Engineer: The target is an interferon from Percomorphaceae: MLNGIFFVCLSLSLYSAGSSLSCRWMTHKFRQHSTNSLDLIATMANNSTNTTEDEVDFPNDLYNQASKASAEDKLSFTVQILEEMVSLFEEDHSSASWEQNTVEHFLIVVTQQADGLHSCVSITLIGFLHKKKNKKLHMYFKRLSHHVLKRMGHSAEAWELIREEMKDHLIRAEQLVSPLLPN

The starting minibinder is: GEEEREIIEELIEISEDAVEQFGRRVRRYQRLIRFEGPNPEYERMVEIHKALVEIFEEMIRYLRRLQ

Modelled complex:
Amino acid sequence: MLNGIFFVCLSLSLYSAGSSLSCRWMTHKFRQHSTNSLDLIATMANNSTNTTEDEVDFPNDLYNQASKASAEDKLSFTVQILEEMVSLFEEDHSSASWEQNTVEHFLIVVTQQADGLHSCVSITLIGFLHKKKNKKLHMYFKRLSHHVLKRMGHSAEAWELIREEMKDHLIRAEQLVSPLLPN
Amino acid sequence: GEEEREIIEELIEISEDAVEQFGRRVRRYQRLIRFEGPNPEYERMVEIHKALVEIFEEMIRYLRRLQ
Repeated sequence: MLNGIFFVCLSLSLYSAGSSLSCRWMTHKFRQHSTNSLDLIATMANNSTNTTEDEVDFPNDLYNQASKASAEDKLSFTVQILEEMVSLFEEDHSSASWEQNTVEHFLIVVTQQADGLHSCVSITLIGFLHKKKNKKLHMYFKRLSHHVLKRMGHSAEAWELIREEMKDHLIRAEQLVSPLLPN
Repeated sequence: GEEEREIIEELIEISEDAVEQFGRRVRRYQRLIRFEGPNPEYERMVEIHKALVEIFEEMIRYLRRLQ
């Protein structure tokens, strides 16, 4: 029992040390990854123009609150945005008719960015493992899943609405984080 | 006592967050394998993170028996 706890603590300490190196790498690469993700999500666009008005409003108020928060809270908010975005794209998007290699590349870039920023959120082991979560932001992504994707049957039109919404999040997230990083 | 229970509850929460975090990483490396094909290093990362998930799942089970 105590030996098991010792192995967990040792493993986490080694993992946390590696995360410090990941944070430094990400702070130098963030803007490149932001550009790459925006280019990839734009390439995913399909020719669907039959967009219906969406019942889910973009969460401008949450970004306004985040813009006034500490650097740590801005990073935590951004990590959650990227992670929720990836989770949303784990739903069936075959009907979107996106080029599959472009989708996979996009998700790889976004997850690398999320992991790198997460390593910057806290220097303590407990903080690294126990991330803050914004409940209003989580519920917003659940509304996208339920009221856009599920309501519209995961159609091409639904996924185009999601793609445009996520593109807006990538733009706003870059604006929130880029001023916190070195040139 | 109350102090012990509060510590156990916090350790459970930390362990649950660890399971979620490392589970996401398992899925990320599995995505890399699908995108680039079989790769011994990505496969190793899948196995390492699966092991971390199992460790924290076992920790959660142990801690809940103490309640």

Analyst: All structures and outcomes here are computed predictions, with no experimental confirmation.

Engineer: E6->A changes the binder's first helix, where E6 has no reliable contacts because the parent's placement is uncertain. Is predicted binding diminished?

Analyst: No, it is undiminished, but no better, so the parent stays. A6 makes no consistent target contact, which suggests that this position matters little.

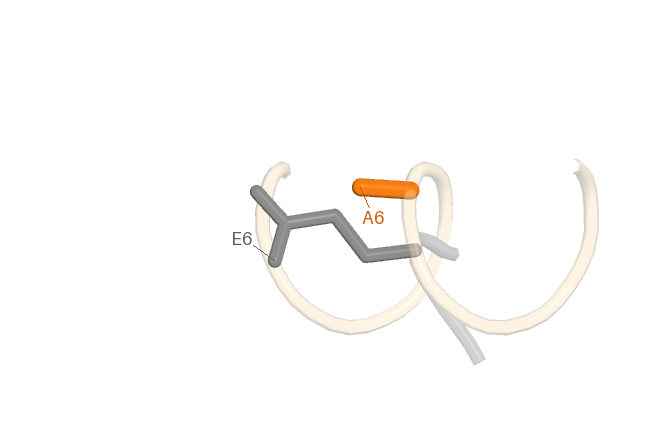
E6->A, with the old side chain gray and the new one orange; target residues, blue in close-ups, are too distant to draw. Only one of the repeated predictions is pictured each time, with dashes for its possible hydrogen bonds; a bond that most other predictions lack is treated as absent in the text.

Engineer: I14->H makes a first-helix residue with unknown partners more polar. Is this a predicted improvement on the parent?

Analyst: No, a step backward. The design has no dependable placement, so a preference for hydrophobic character here is only a guess.

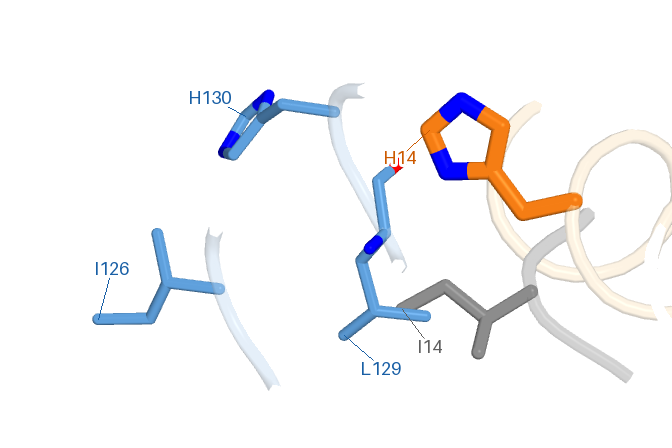
I14->H, with target I126, L129 and H130.

Engineer: F22->V removes a ring from the same helix, its contacts also unresolved. Is this design modelled to bind less well?

Analyst: Yes, less well. Docking remains uncertain, though valine may be too small to replace the ring.

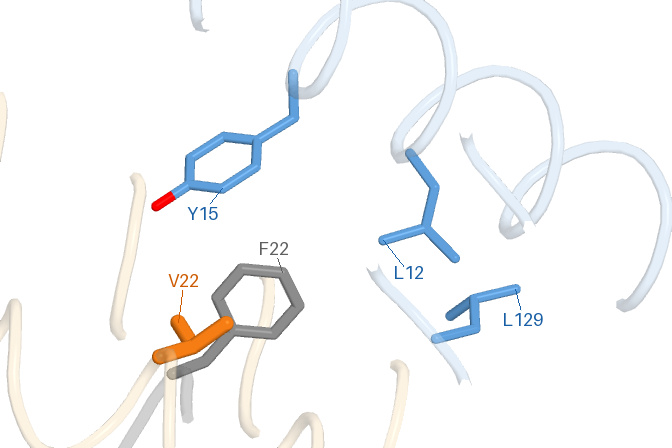
F22->V, with target L12, Y15 and L129.

Engineer: A18->Y enlarges a small first-helix residue with no established partners. Characterise the predicted outcome.

Analyst: Impaired binding. Tyrosine may crowd its surroundings, but there is no trustworthy complex to show it.

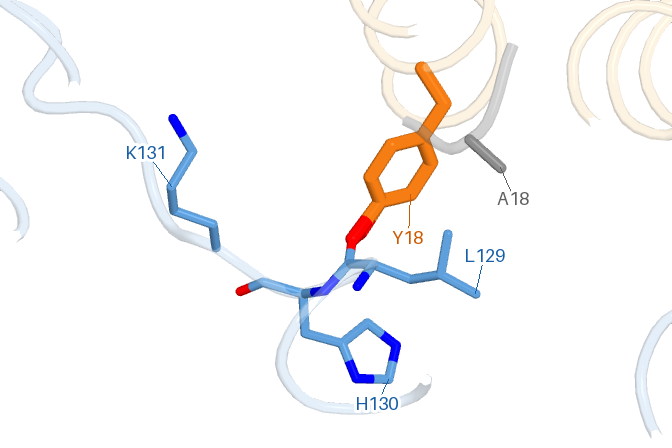
A18->Y, with target L129, H130 and K131.

Engineer: H49->L replaces a second-helix histidine whose contacts are undetermined. What is the expected affinity change?

Analyst: None to speak of. L49 finds no steady partner on the target, so the added hydrophobicity seems to go unused.

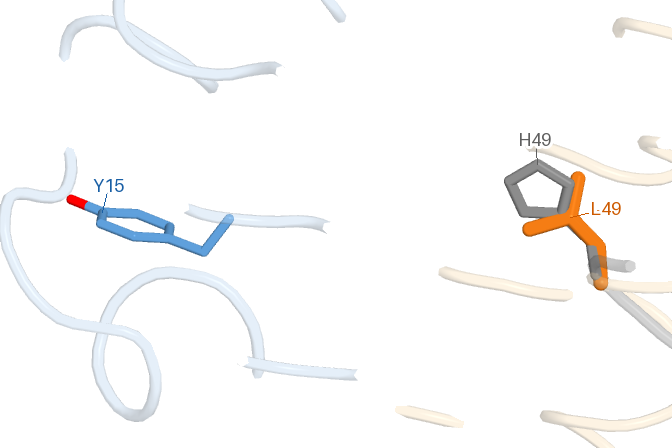
H49->L, with target Y15.

Engineer: Y62->M puts a flexible chain in place of a second-helix ring, again without known contacts. Is predicted binding diminished?

Analyst: No, it is about the same. M62 has no persistent target contact, suggesting a peripheral position.

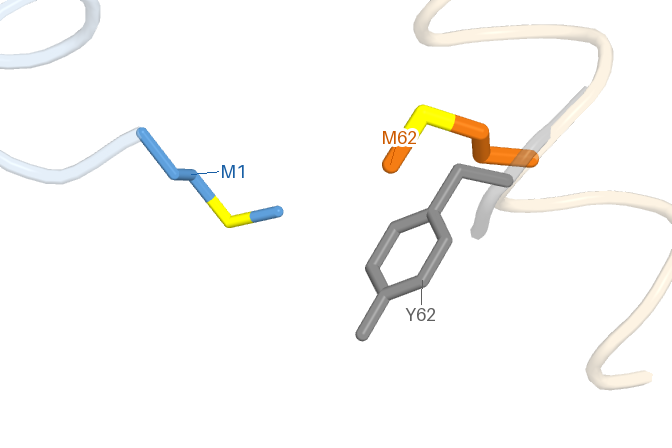
Y62->M, with target M1.

Engineer: E13->G removes a first-helix side chain whose partners are unclear. Is this a predicted improvement?

Analyst: No, roughly equal. G13 only grazes target H130, and the glutamate appears dispensable in this parent.

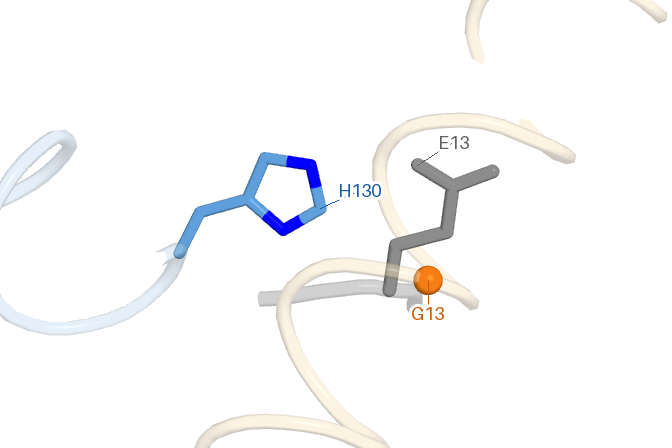
E13->G, with target H130.

Engineer: Y62->L replaces that second-helix tyrosine with a branched hydrophobe. Is this design expected to bind less well than the parent?

Analyst: No, about as well, though its placement is unreliable. With both leucine and methionine tolerated, the ring seems unnecessary.

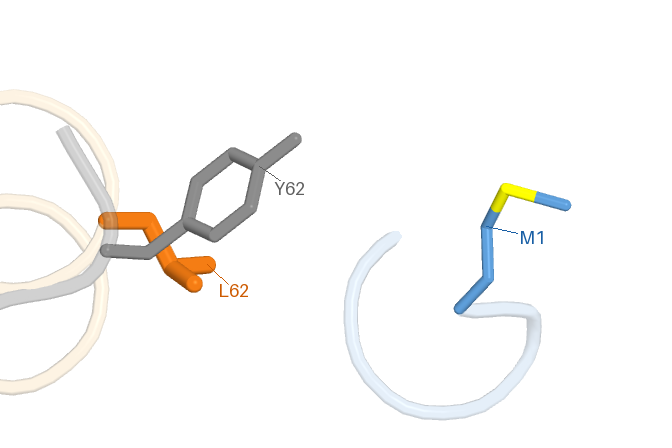
Y62->L, with target M1.

Engineer: R24->Y exchanges a first-helix charge, with no settled partner, for an aromatic ring. Characterise the predicted outcome.

Analyst: Impaired binding. The positive charge may matter, but the docking is too uncertain to explain the loss.

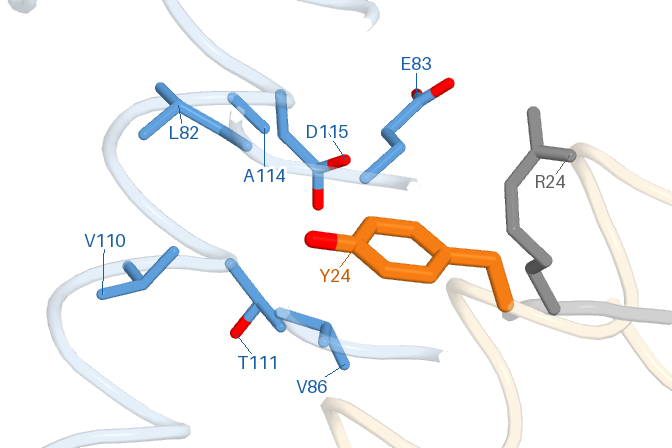
R24->Y, with target residues including E83, V86, T111 and D115.

Engineer: F35->R swaps a ring for a charge late in the first helix, where contacts are likewise unknown. What is the expected affinity change?

Analyst: A decrease. No credible arrangement emerges, although the position may need a hydrophobic face.

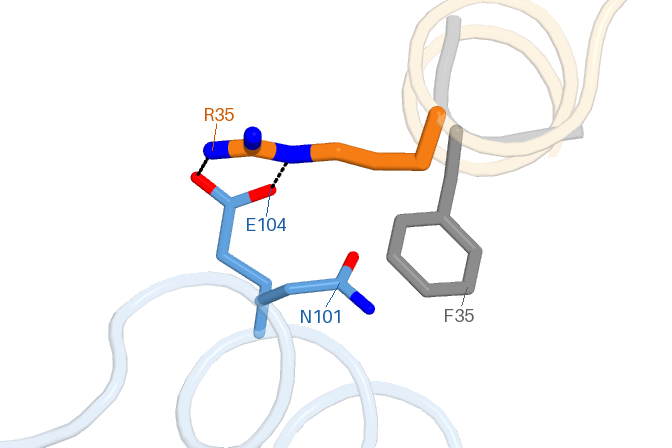
F35->R, with target N101 and E104 and the old binder overlaid on the new pose.

Engineer: H49->V puts valine at the second-helix histidine, whose contacts are still unresolved. Is predicted binding diminished?

Analyst: Yes, diminished, with no reliable contacts to explain it. Since leucine is tolerated, valine's shorter reach or lower helix propensity may be responsible. The starting design remains the parent.

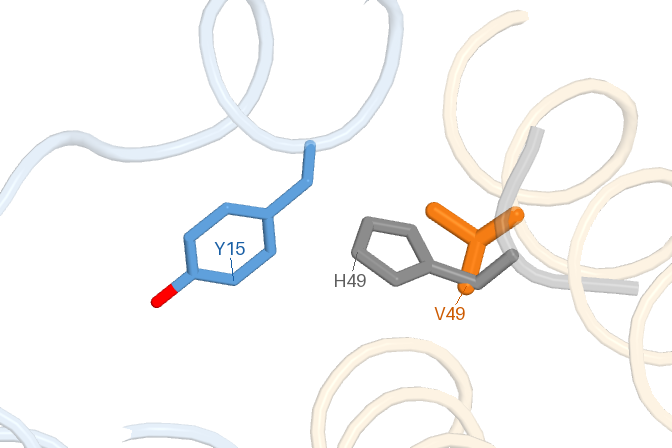
H49->V, with target Y15.

Engineer: Q21->L replaces a first-helix amide, its partners undefined, with a hydrophobe of similar size. Is this a predicted improvement?

Analyst: Yes, a large improvement, and this design becomes the parent. L21 nestles against target H118 and F128. Leucine probably covers these rings without the cost of burying a polar amide, helping the binder settle into a defined position.

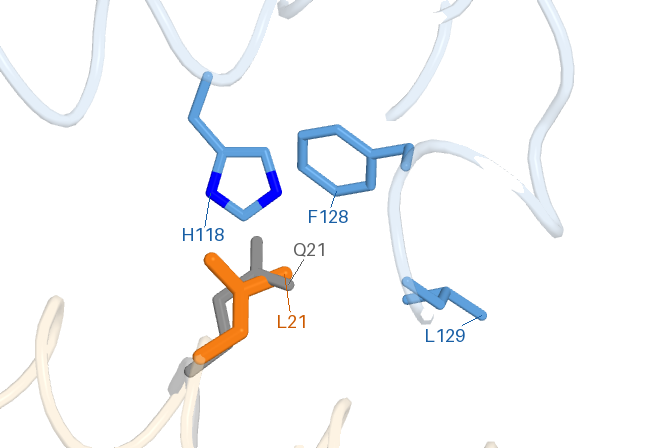
Q21->L, with target H118, F128 and L129.

Engineer: L52->V shortens a second-helix residue that rests against target Y15. Is this design modelled to bind less well than the new parent?

Analyst: Yes, far less well. V52 touches target V8 instead. Binder F22 trades target Y15 and F128 for L12, and binder R25 loses its hydrogen bond to the backbone of target D115. Valine, branched close to the backbone, may disturb how the helices fit, though no single lost contact is clearly responsible.

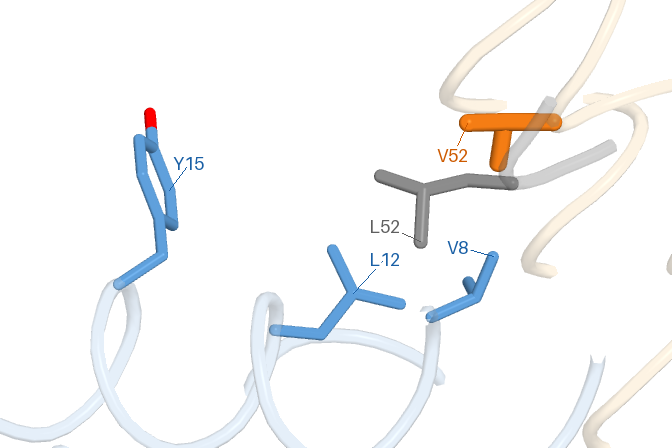
L52->V, with target V8, L12 and Y15.

Engineer: F35->V removes a ring that, in this parent, lies against target N101, E104, H105 and I108. Characterise the predicted outcome.

Analyst: Greatly impaired binding. V35 keeps target E104, H105 and I108 but loses N101. Binder F22 trades target F128 for L12, binder R25 loses that backbone hydrogen bond, and binder R24 nears the similarly charged target K131. Valine probably cannot cover this stretch of helix as a broad ring does.

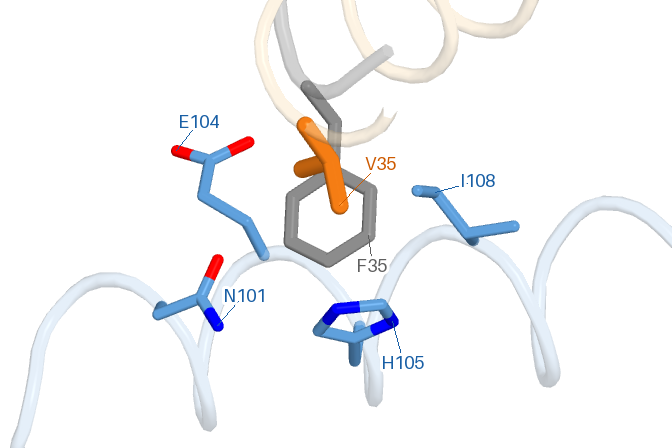
F35->V, with target N101, E104, H105 and I108.

Engineer: F35->T puts a small polar residue in place of the ring on that same patch. What is the expected affinity change?

Analyst: A large decrease. T35 hydrogen-bonds to target N101, and the binder shifts. Its R24 meets target E90, and its R28 forms salt bridges with target E90 and E104, but its I14 and D17 lose target I126 and H130, respectively. With arginine, valine and threonine all faring worse, the likely need is a large hydrophobic face.

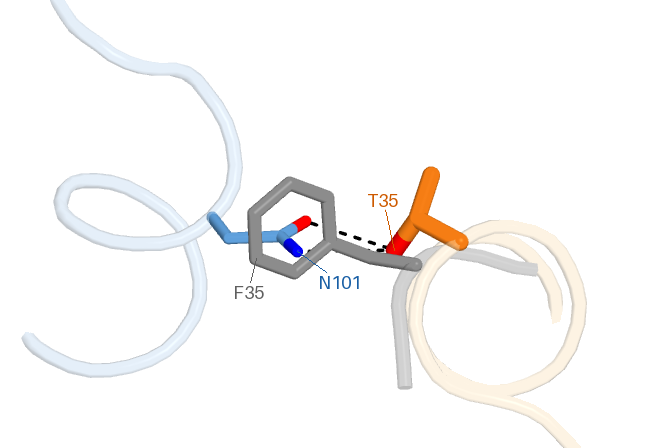
F35->T, with target N101 and the old binder overlaid on the new pose.

Engineer: R28->Y replaces a first-helix arginine that lies along target T111, Q112 and D115 and forms a salt bridge with D115. Is predicted binding diminished?

Analyst: No, it is enhanced, and the substitution is kept. Y28 gives up the salt bridge, sits against target I108, T111 and Q112, and hydrogen-bonds to Q112. A ring with a polar tip plausibly suits this partly hydrophobic surface.

Elsewhere, binder F22 trades target F128 for L12, binder R24 approaches target K131, binder R25 loses its bond to the target backbone, and binder L52 leaves target Y15. These changes also appear in poorer designs, so they alone seem unlikely to explain those losses.

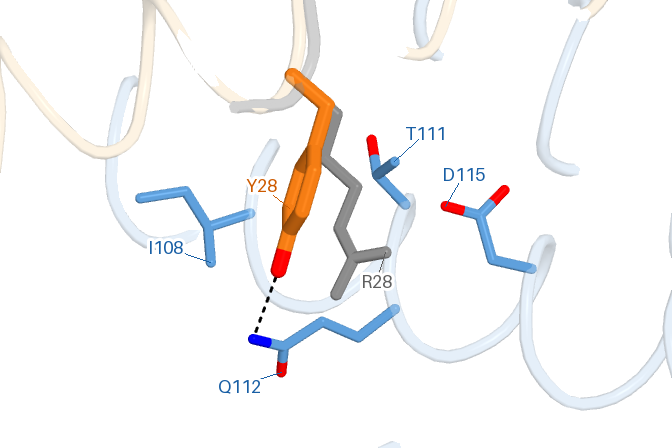
R28->Y, with target I108, T111, Q112 and D115.

Engineer: Which design ranks highest overall?

Analyst: Q21->L + R28->Y, which has a confidently modelled interface and is predicted to bind far better than the start: GEEEREIIEELIEISEDAVELFGRRVRYYQRLIRFEGPNPEYERMVEIHKALVEIFEEMIRYLRRLQ

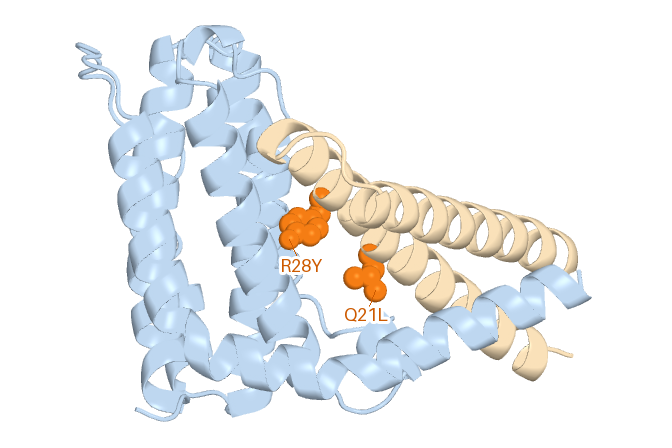
The final complex, with the target pale blue, the binder pale orange and the side chains from Q21->L + R28->Y as orange spheres.

Engineer: What does this target want from a binder?

Analyst: The predictions favor a first helix carrying leucine at 21 against target H118 and F128, tyrosine at 28 against target I108, T111 and Q112, and phenylalanine at 35 across target N101, E104, H105 and I108. They also favor keeping hydrophobic binder I14, against target L129 and H130, and binder F22, against target L12, Y15 and L129.

Salt bridges flank this packing. Binder R24 pairs with target E83, which may explain why tyrosine fares worse there. Binder D17 and E20 pair with target K133, while binder R25, R27, R31 and R34 engage the target's acidic D115, E90 and E104, though no substitution tests those six positions.

On the second helix, binder H49 hydrogen-bonds to target Y15, and binder I55 and F56 cover target V8 and L12. Binder positions 6, 13 and 62 tolerate the substitutions tried in the starting design. The predictions disfavor valine at 22, 49 or 52, histidine at 14, tyrosine at 18 or 24, and a small or positively charged replacement for the ring at 35.